The target is the putative pterin-4-alpha-carbinolamine dehydratase from Thermosynechococcus vestitus.

Target sequence: MAERLSPADIEAQLANLPGWKQVGDRLEQTFTFKDFLGSIAFVNRLVDPAEQAGHHPDLSISWNRVTVCLTTHDVGGITQKDIDLAKVISNLAVV

Starting antibody Fv, with VH and VL each numbered sequentially: VH: QVQLVQSGAEVKKPGASVKVSCKAFGYNFLDNAIHWVRQAPGQGLEWVGWIFPDVGMTNYAQKFQGRVTMTRDTSISTAYMELSRLRSDDTAVYYCARLQGRNPDNDIWGQGTMVTVSS VL: DIQMTQSPSSVSASVGDRVTIACRASESIISYVNWYQQRPGKAPQLLIYANDDLASGVPSRFSGSGSGTDFTLTINSLQPEDFATYYCQQGYYSSHTFGGGTKLEIK

Folding the sequences together gives this model.
Amino acid sequence: MAERLSPADIEAQLANLPGWKQVGDRLEQTFTFKDFLGSIAFVNRLVDPAEQAGHHPDLSISWNRVTVCLTTHDVGGITQKDIDLAKVISNLAVV
Amino acid sequence: QVQLVQSGAEVKKPGASVKVSCKAFGYNFLDNAIHWVRQAPGQGLEWVGWIFPDVGMTNYAQKFQGRVTMTRDTSISTAYMELSRLRSDDTAVYYCARLQGRNPDNDIWGQGTMVTVSS
Amino acid sequence: DIQMTQSPSSVSASVGDRVTIACRASESIISYVNWYQQRPGKAPQLLIYANDDLASGVPSRFSGSGSGTDFTLTINSLQPEDFATYYCQQGYYSSHTFGGGTKLEIK
Repeated sequence: MAERLSPADIEAQLANLPGWKQVGDRLEQTFTFKDFLGSIAFVNRLVDPAEQAGHHPDLSISWNRVTVCLTTHDVGGITQKDIDLAKVISNLAVV
Repeated sequence: QVQLVQSGAEVKKPGASVKVSCKAFGYNFLDNAIHWVRQAPGQGLEWVGWIFPDVGMTNYAQKFQGRVTMTRDTSISTAYMELSRLRSDDTAVYYCARLQGRNPDNDIWGQGTMVTVSS
Repeated sequence: DIQMTQSPSSVSASVGDRVTIACRASESIISYVNWYQQRPGKAPQLLIYANDDLASGVPSRFSGSGSGTDFTLTINSLQPEDFATYYCQQGYYSSHTFGGGTKLEIK
């Protein structure tokens, strides 16, 4: 279901997404690792979940930090797909 | 106290299916993936897959793709693993586990469920 | 899938000995290997994570090392409670793989 979430819905969902924030029409979080190799390992763990969801984040890697941005381009905003994938990504960043 | 409690032992015939349950206690079931790992008698550990309970996303070992289905019921904090078209070499103890590689206090294993496949 | 090849399949040793167990990945997993201990009749327990970090409550006689494809678990000054089977496991990707196991027996 690719309906654009209302600002109120997004705010309610963010209460359950520690470390994520809304930046314009996007969800964003930066994950920090021990080193560059940790950043690359995290990115590799995202591949299968993103492919399975048919939904892909924008990624920016800066040494030991990975910034993950999620939006649904088709609707120009944040959908439940973005929220669901953000939850999965947070679970994969534990290591 | 945090624990995972699994359903009881099963005896099945070749070609049947089995569904093992894993109920979570003492933590928010939605927060972590549940992994399934099996161990045939006298053999090593074999990872089957995981399910992330909040959204229901799954990831299966290639060997089990097409035969395993992992589901959950979030209203009762329970994960399930169903294995179909059983063969005698599927005889094993099946564990569910919450695995947190960098946080050993979060690594919780169920007690295991023996599944026996025999004619 | 990444294969994890573990050797030896069994080792016999005396209390006080130093034991080394090897694990090889079929492709580089950098340093994302974990080690599990399994006592007879029990579920596995995490021993070492991320190659060389000890899990909570694990004695310092256990250590891990390696990188790329080749990893080792070392037990210094083997104790009676260390008789168990040891497994390496990769968690570099979202899918996991265990090694075949090494059974440690008292001589």

All structures and effects on binding described here come from computational prediction, not from laboratory measurement.

## Candidate 1

Should VH F52W + VH Q100L be adopted, the target is predicted to be held far more weakly than by the starting design, our first reference. VH F52, in CDR-H2, lies against target K87, V88 and N91, while VH Q100, in CDR-H3, only grazes target V94. The mutant cannot be placed confidently on the target. Tryptophan may be too bulky for the site, but either mutation could be responsible, and both are dropped.

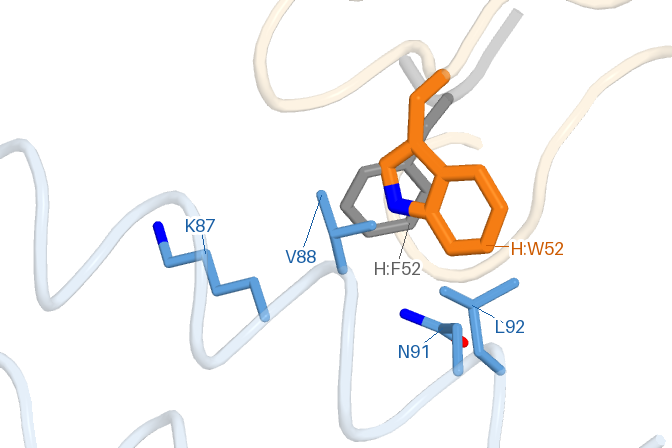
VH F52W is shown with the old side chain in gray, the new one in orange, and target K87, V88, N91 and L92 in blue. In every panel, a dashed line is a polar contact in that particular model; the description keeps to bonds found in a majority of the models.

## Candidate 2

For the VH G101V + VL Y32L variant, we'd expect binding on par with the reference's. In CDR-H3, valine replaces glycine's faint touch on target V95 with packing on V94. In CDR-L1, leucine rests on target A41, as tyrosine does. Some packing appears elsewhere, but the VH D31 backbone loses its hydrogen bond to target N91. Gains and losses may cancel, and the reference stays.

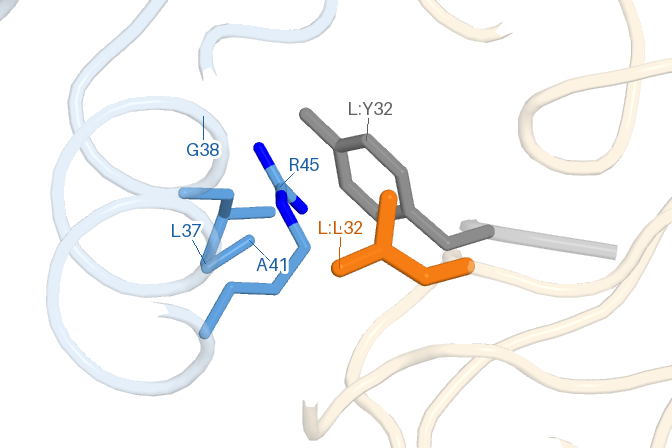
VL Y32L is shown with target L37, G38, A41 and R45.

## Candidate 3

In terms of predicted binding, VH M57I + VL I30M makes the binder far inferior to the reference. VH M57, in CDR-H2, lies across target P49 and V88, and VL I30, in CDR-L1, meets target L37. No reliable complex emerges for the mutant. Both swaps preserve hydrophobicity, so shape probably matters at one or both sites. Neither is kept.

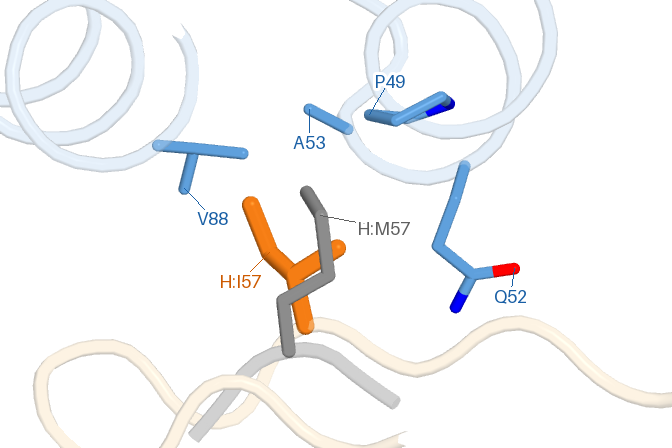
VH M57I is shown with target P49, Q52, A53 and V88.

## Candidate 4

As for VL G91Y, this binder is predicted to bind more tightly than the reference. The CDR-L3 glycine only brushes target R45. Tyrosine packs against target V94 and V95 and hydrogen-bonds to the V95 backbone, while its own backbone bonds to R45. A large ring with a polar tip seems to suit the target's hydrophobic C-terminal end. This becomes the reference.

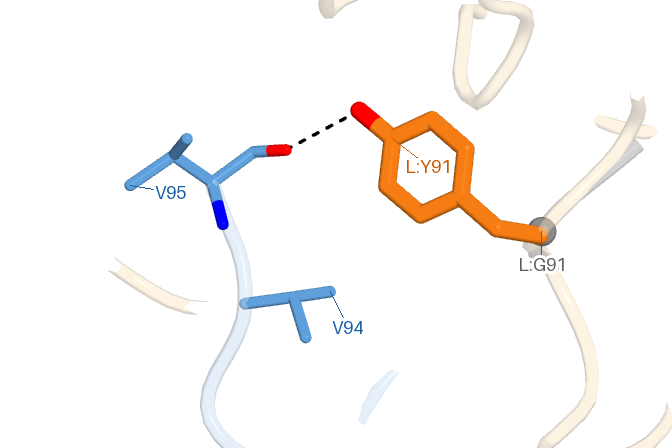
VL G91Y is shown with target V94 and V95.

## Candidate 5

VH N32H + VL Y93G is expected to render the binder far less potent at binding than the reference. VH N32, in CDR-H1, skims target N91, and VL Y93, in CDR-L3, leans on target N44. The mutant's placement is too uncertain to reveal new contacts, and this candidate cannot separate the two effects. The reference stays.

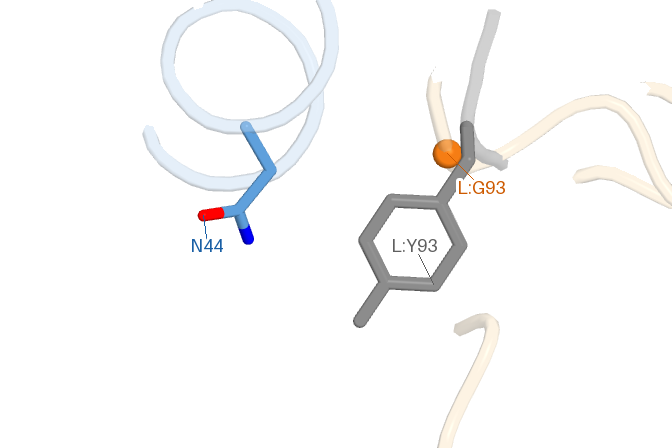
VL Y93G is shown with target N44.

## Candidate 6

Should VH N32H be adopted alone, we'd expect the target to be held more weakly than by the reference. Histidine touches target N91 as lightly as asparagine does, so the cost looks indirect. Despite gains elsewhere, CDR-H2 loses the packing of VH D54 and V55 on target K87 and V88, and the VH T58 backbone bond to target Q52. The ring may nudge neighbouring loops, and it is not kept.

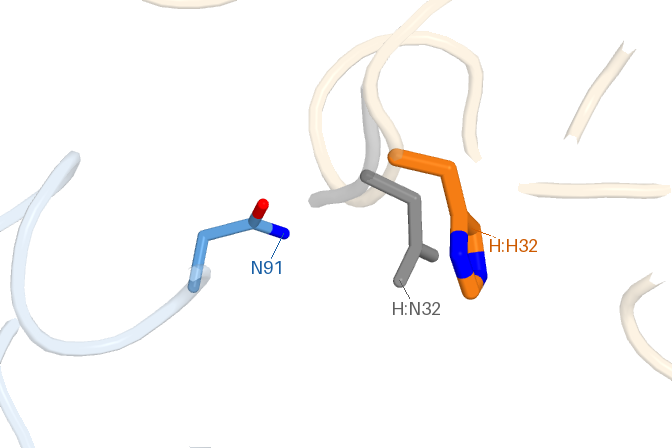
VH N32H is shown with target N91.

## Candidate 7

For the VH A33L variant, we'd expect stronger binding than the reference's. Alanine in CDR-H1 scarcely reaches target N91, whereas leucine packs against it. The longer side chain plausibly fills a gap beside this target helix, outweighing the lost contact between VH V55 and target V88. It joins VL G91Y in the reference.

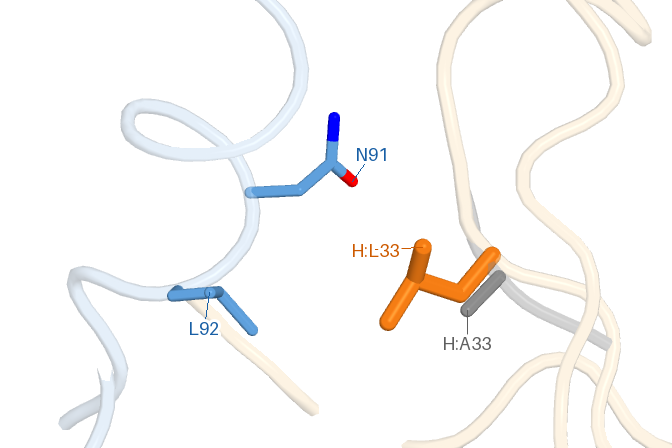
VH A33L is shown with target N91 and L92.

## Candidate 8

In terms of predicted binding, VL Y93S leaves the binder about level with the reference. Tyrosine's packing on target N44 gives way to serine's slight contact with R45. VL Y92 loses its hydrogen bond to target N44, and VH F52 its packing on target N91. New contacts from VH M57 and R102 may compensate, so the ring appears dispensable. The reference is unchanged.

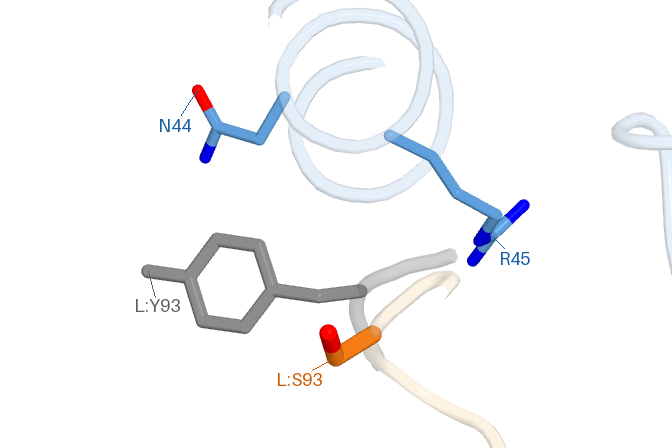
VL Y93S is shown with target N44 and R45.

## Candidate 9

As for VH N32H, now beside VH L33, the binder is predicted to bind more loosely than the reference. Histidine again adds nothing to asparagine's marginal contact with target N91. Other contacts form, but VH D54, VH G101 and VL Y32 lose interactions with target K87, V94 and V95, respectively. This again suggests an indirect cost, and asparagine stays.

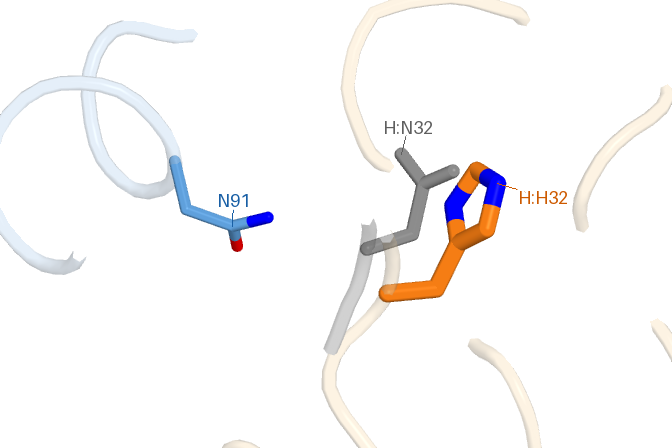
VH N32H is shown beside target N91.

## Candidate 10

VH V55I is predicted to render the binder slightly less potent at binding than the reference. At this CDR-H2 position both residues rest against target D84, so the extra carbon gains no new partner. VH F52 meanwhile loses its packing on target N91, perhaps through mild crowding. Valine is retained.

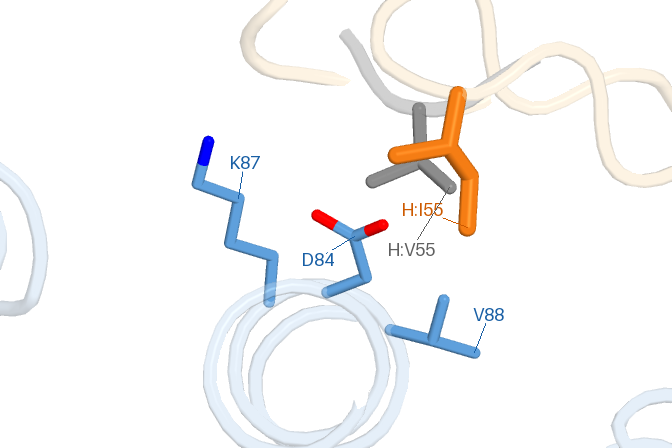
VH V55I is shown with target D84, K87 and V88.

## Candidate 11

Should VL Y92P + VL Y93G be adopted, the target is expected to be held more tightly than by the reference. VL Y92 packs against target A41 and hydrogen-bonds to N44 and, through its backbone, R45. Proline makes no persistent contact. Glycine only brushes target N44 and R45, giving up tyrosine's packing on N44.

The gains lie elsewhere. The VH L33 backbone bonds to target N91, VL I30 meets target I40, and VL Y32 trades target A41 and V94 for K34, although VL Y91 loses its bond to target V95. Rigid proline beside flexible glycine may reshape CDR-L3 and let the binder settle differently. The pair enters the reference and shares the credit, since VL Y93G is never tested alone.

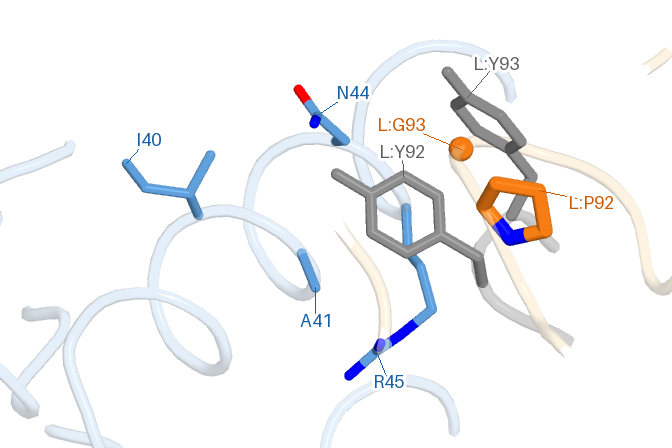
VL Y92P + VL Y93G is shown with target I40, A41, N44 and R45.

## Candidate 12

For the VH G101I variant, we'd expect weaker binding than the reference's. Isoleucine packs against target V94 and V95, which glycine only skims, and VH R102 gains contacts too. However, VH D54 loses its packing on target K87 and sits near the similarly negative D84. Repulsion there may offset the added packing. Glycine stays.

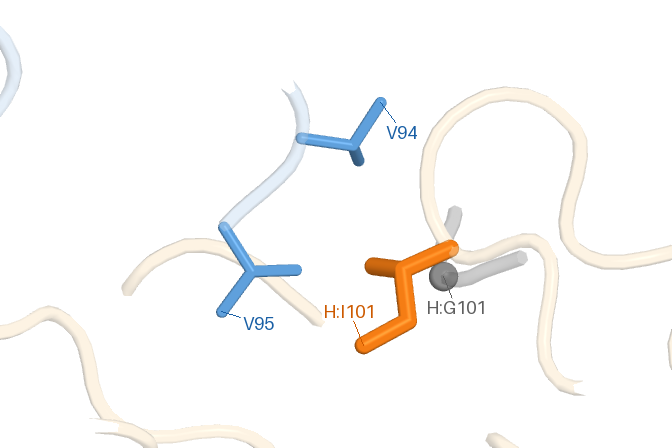
VH G101I is shown with target V94 and V95.

## Candidate 13

In terms of computed binding, VH N32Q puts the binder on par with the reference. Glutamine keeps both the amide and the glancing contact with target N91. VH Q100 and R102 gain hydrogen bonds to the target backbone, while VL Y32 stops packing on target K34. A flexible amide seems easier to accommodate here than histidine's ring, but the reference stands.

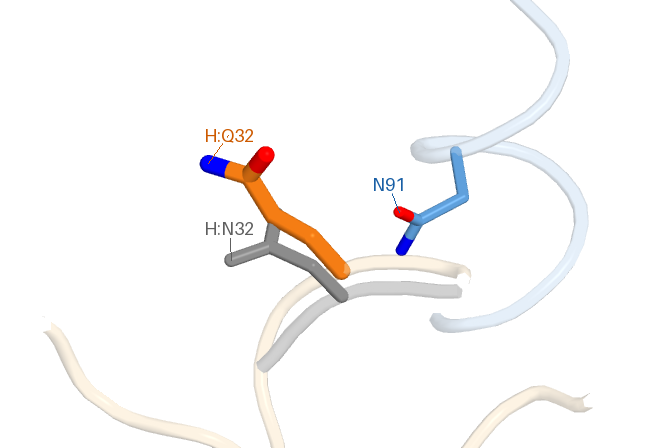
VH N32Q is shown with target N91.

## Candidate 14

As for VH G101L, the binder is predicted to bind much like the reference. Where glycine makes only light contact, leucine packs against target V94 and forms a backbone-to-backbone hydrogen bond with V95. VH D54 again loses packing on target K87 and approaches D84, so that shift alone cannot explain isoleucine's poorer result. Leucine's backbone bond may help compensate, but the mutation is not adopted.

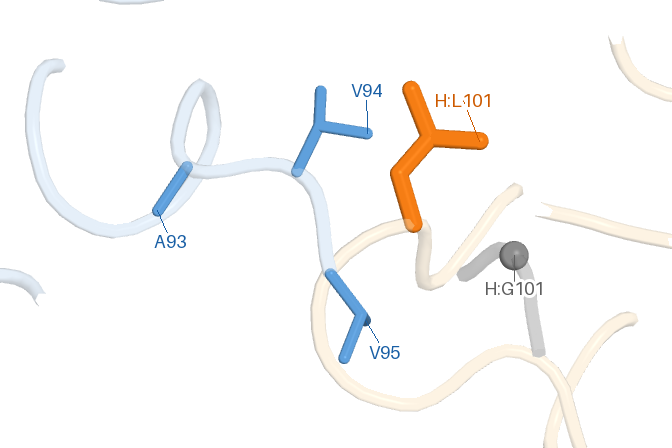
VH G101L is shown with target A93, V94 and V95.

## What the target favors

The best design is candidate 11, carrying VH A33L + VL G91Y + VL Y92P + VL Y93G. It is predicted to bind far better than the starting design, with a confidently modelled interface.

Final sequence: VH: QVQLVQSGAEVKKPGASVKVSCKAFGYNFLDNLIHWVRQAPGQGLEWVGWIFPDVGMTNYAQKFQGRVTMTRDTSISTAYMELSRLRSDDTAVYYCARLQGRNPDNDIWGQGTMVTVSS VL: DIQMTQSPSSVSASVGDRVTIACRASESIISYVNWYQQRPGKAPQLLIYANDDLASGVPSRFSGSGSGTDFTLTINSLQPEDFATYYCQQYPGSSHTFGGGTKLEIK

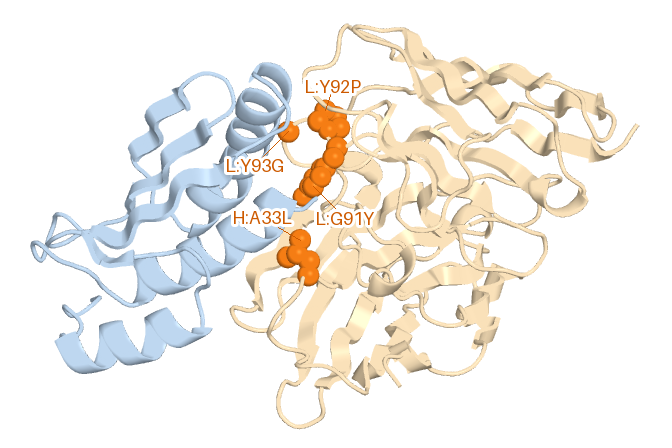
The whole final complex is shown with the target in pale blue, the binder in pale orange, and side chains that differ from the start as orange spheres.

The predictions favor close hydrophobic packing along the target helix from D84 to L92. Leucine at VH 33 meets target N91, VH F52 covers target K87, V88 and N91, and VH W50, V55 and M57 reach target L92, D84 and V88, respectively. Polar contacts surround this patch: VH D54 forms a salt bridge with target K87, and the VH D31 and T58 backbones bond to target N91 and Q52.

In VL, they favor tyrosine at 91, which ends up against target R45, followed by proline and glycine, probably for loop shape. In this arrangement, aromatic VL Y32 engages target K34, D35, L37 and G38, and hydrophobic VL I30 meets target I40. Acidic VL D52 and D53 pair with target K34, and VL S94 hydrogen-bonds to target D48.

The predictions argue against histidine at VH 32, isoleucine at VH 101 and, mildly, isoleucine at VH 55. They strongly disfavor VH F52W + VH Q100L, VH M57I + VL I30M, and VH N32H + VL Y93G as pairs. Extra packing at VH 101 brings no predicted gain, so judge a larger side chain by what happens across the whole interface.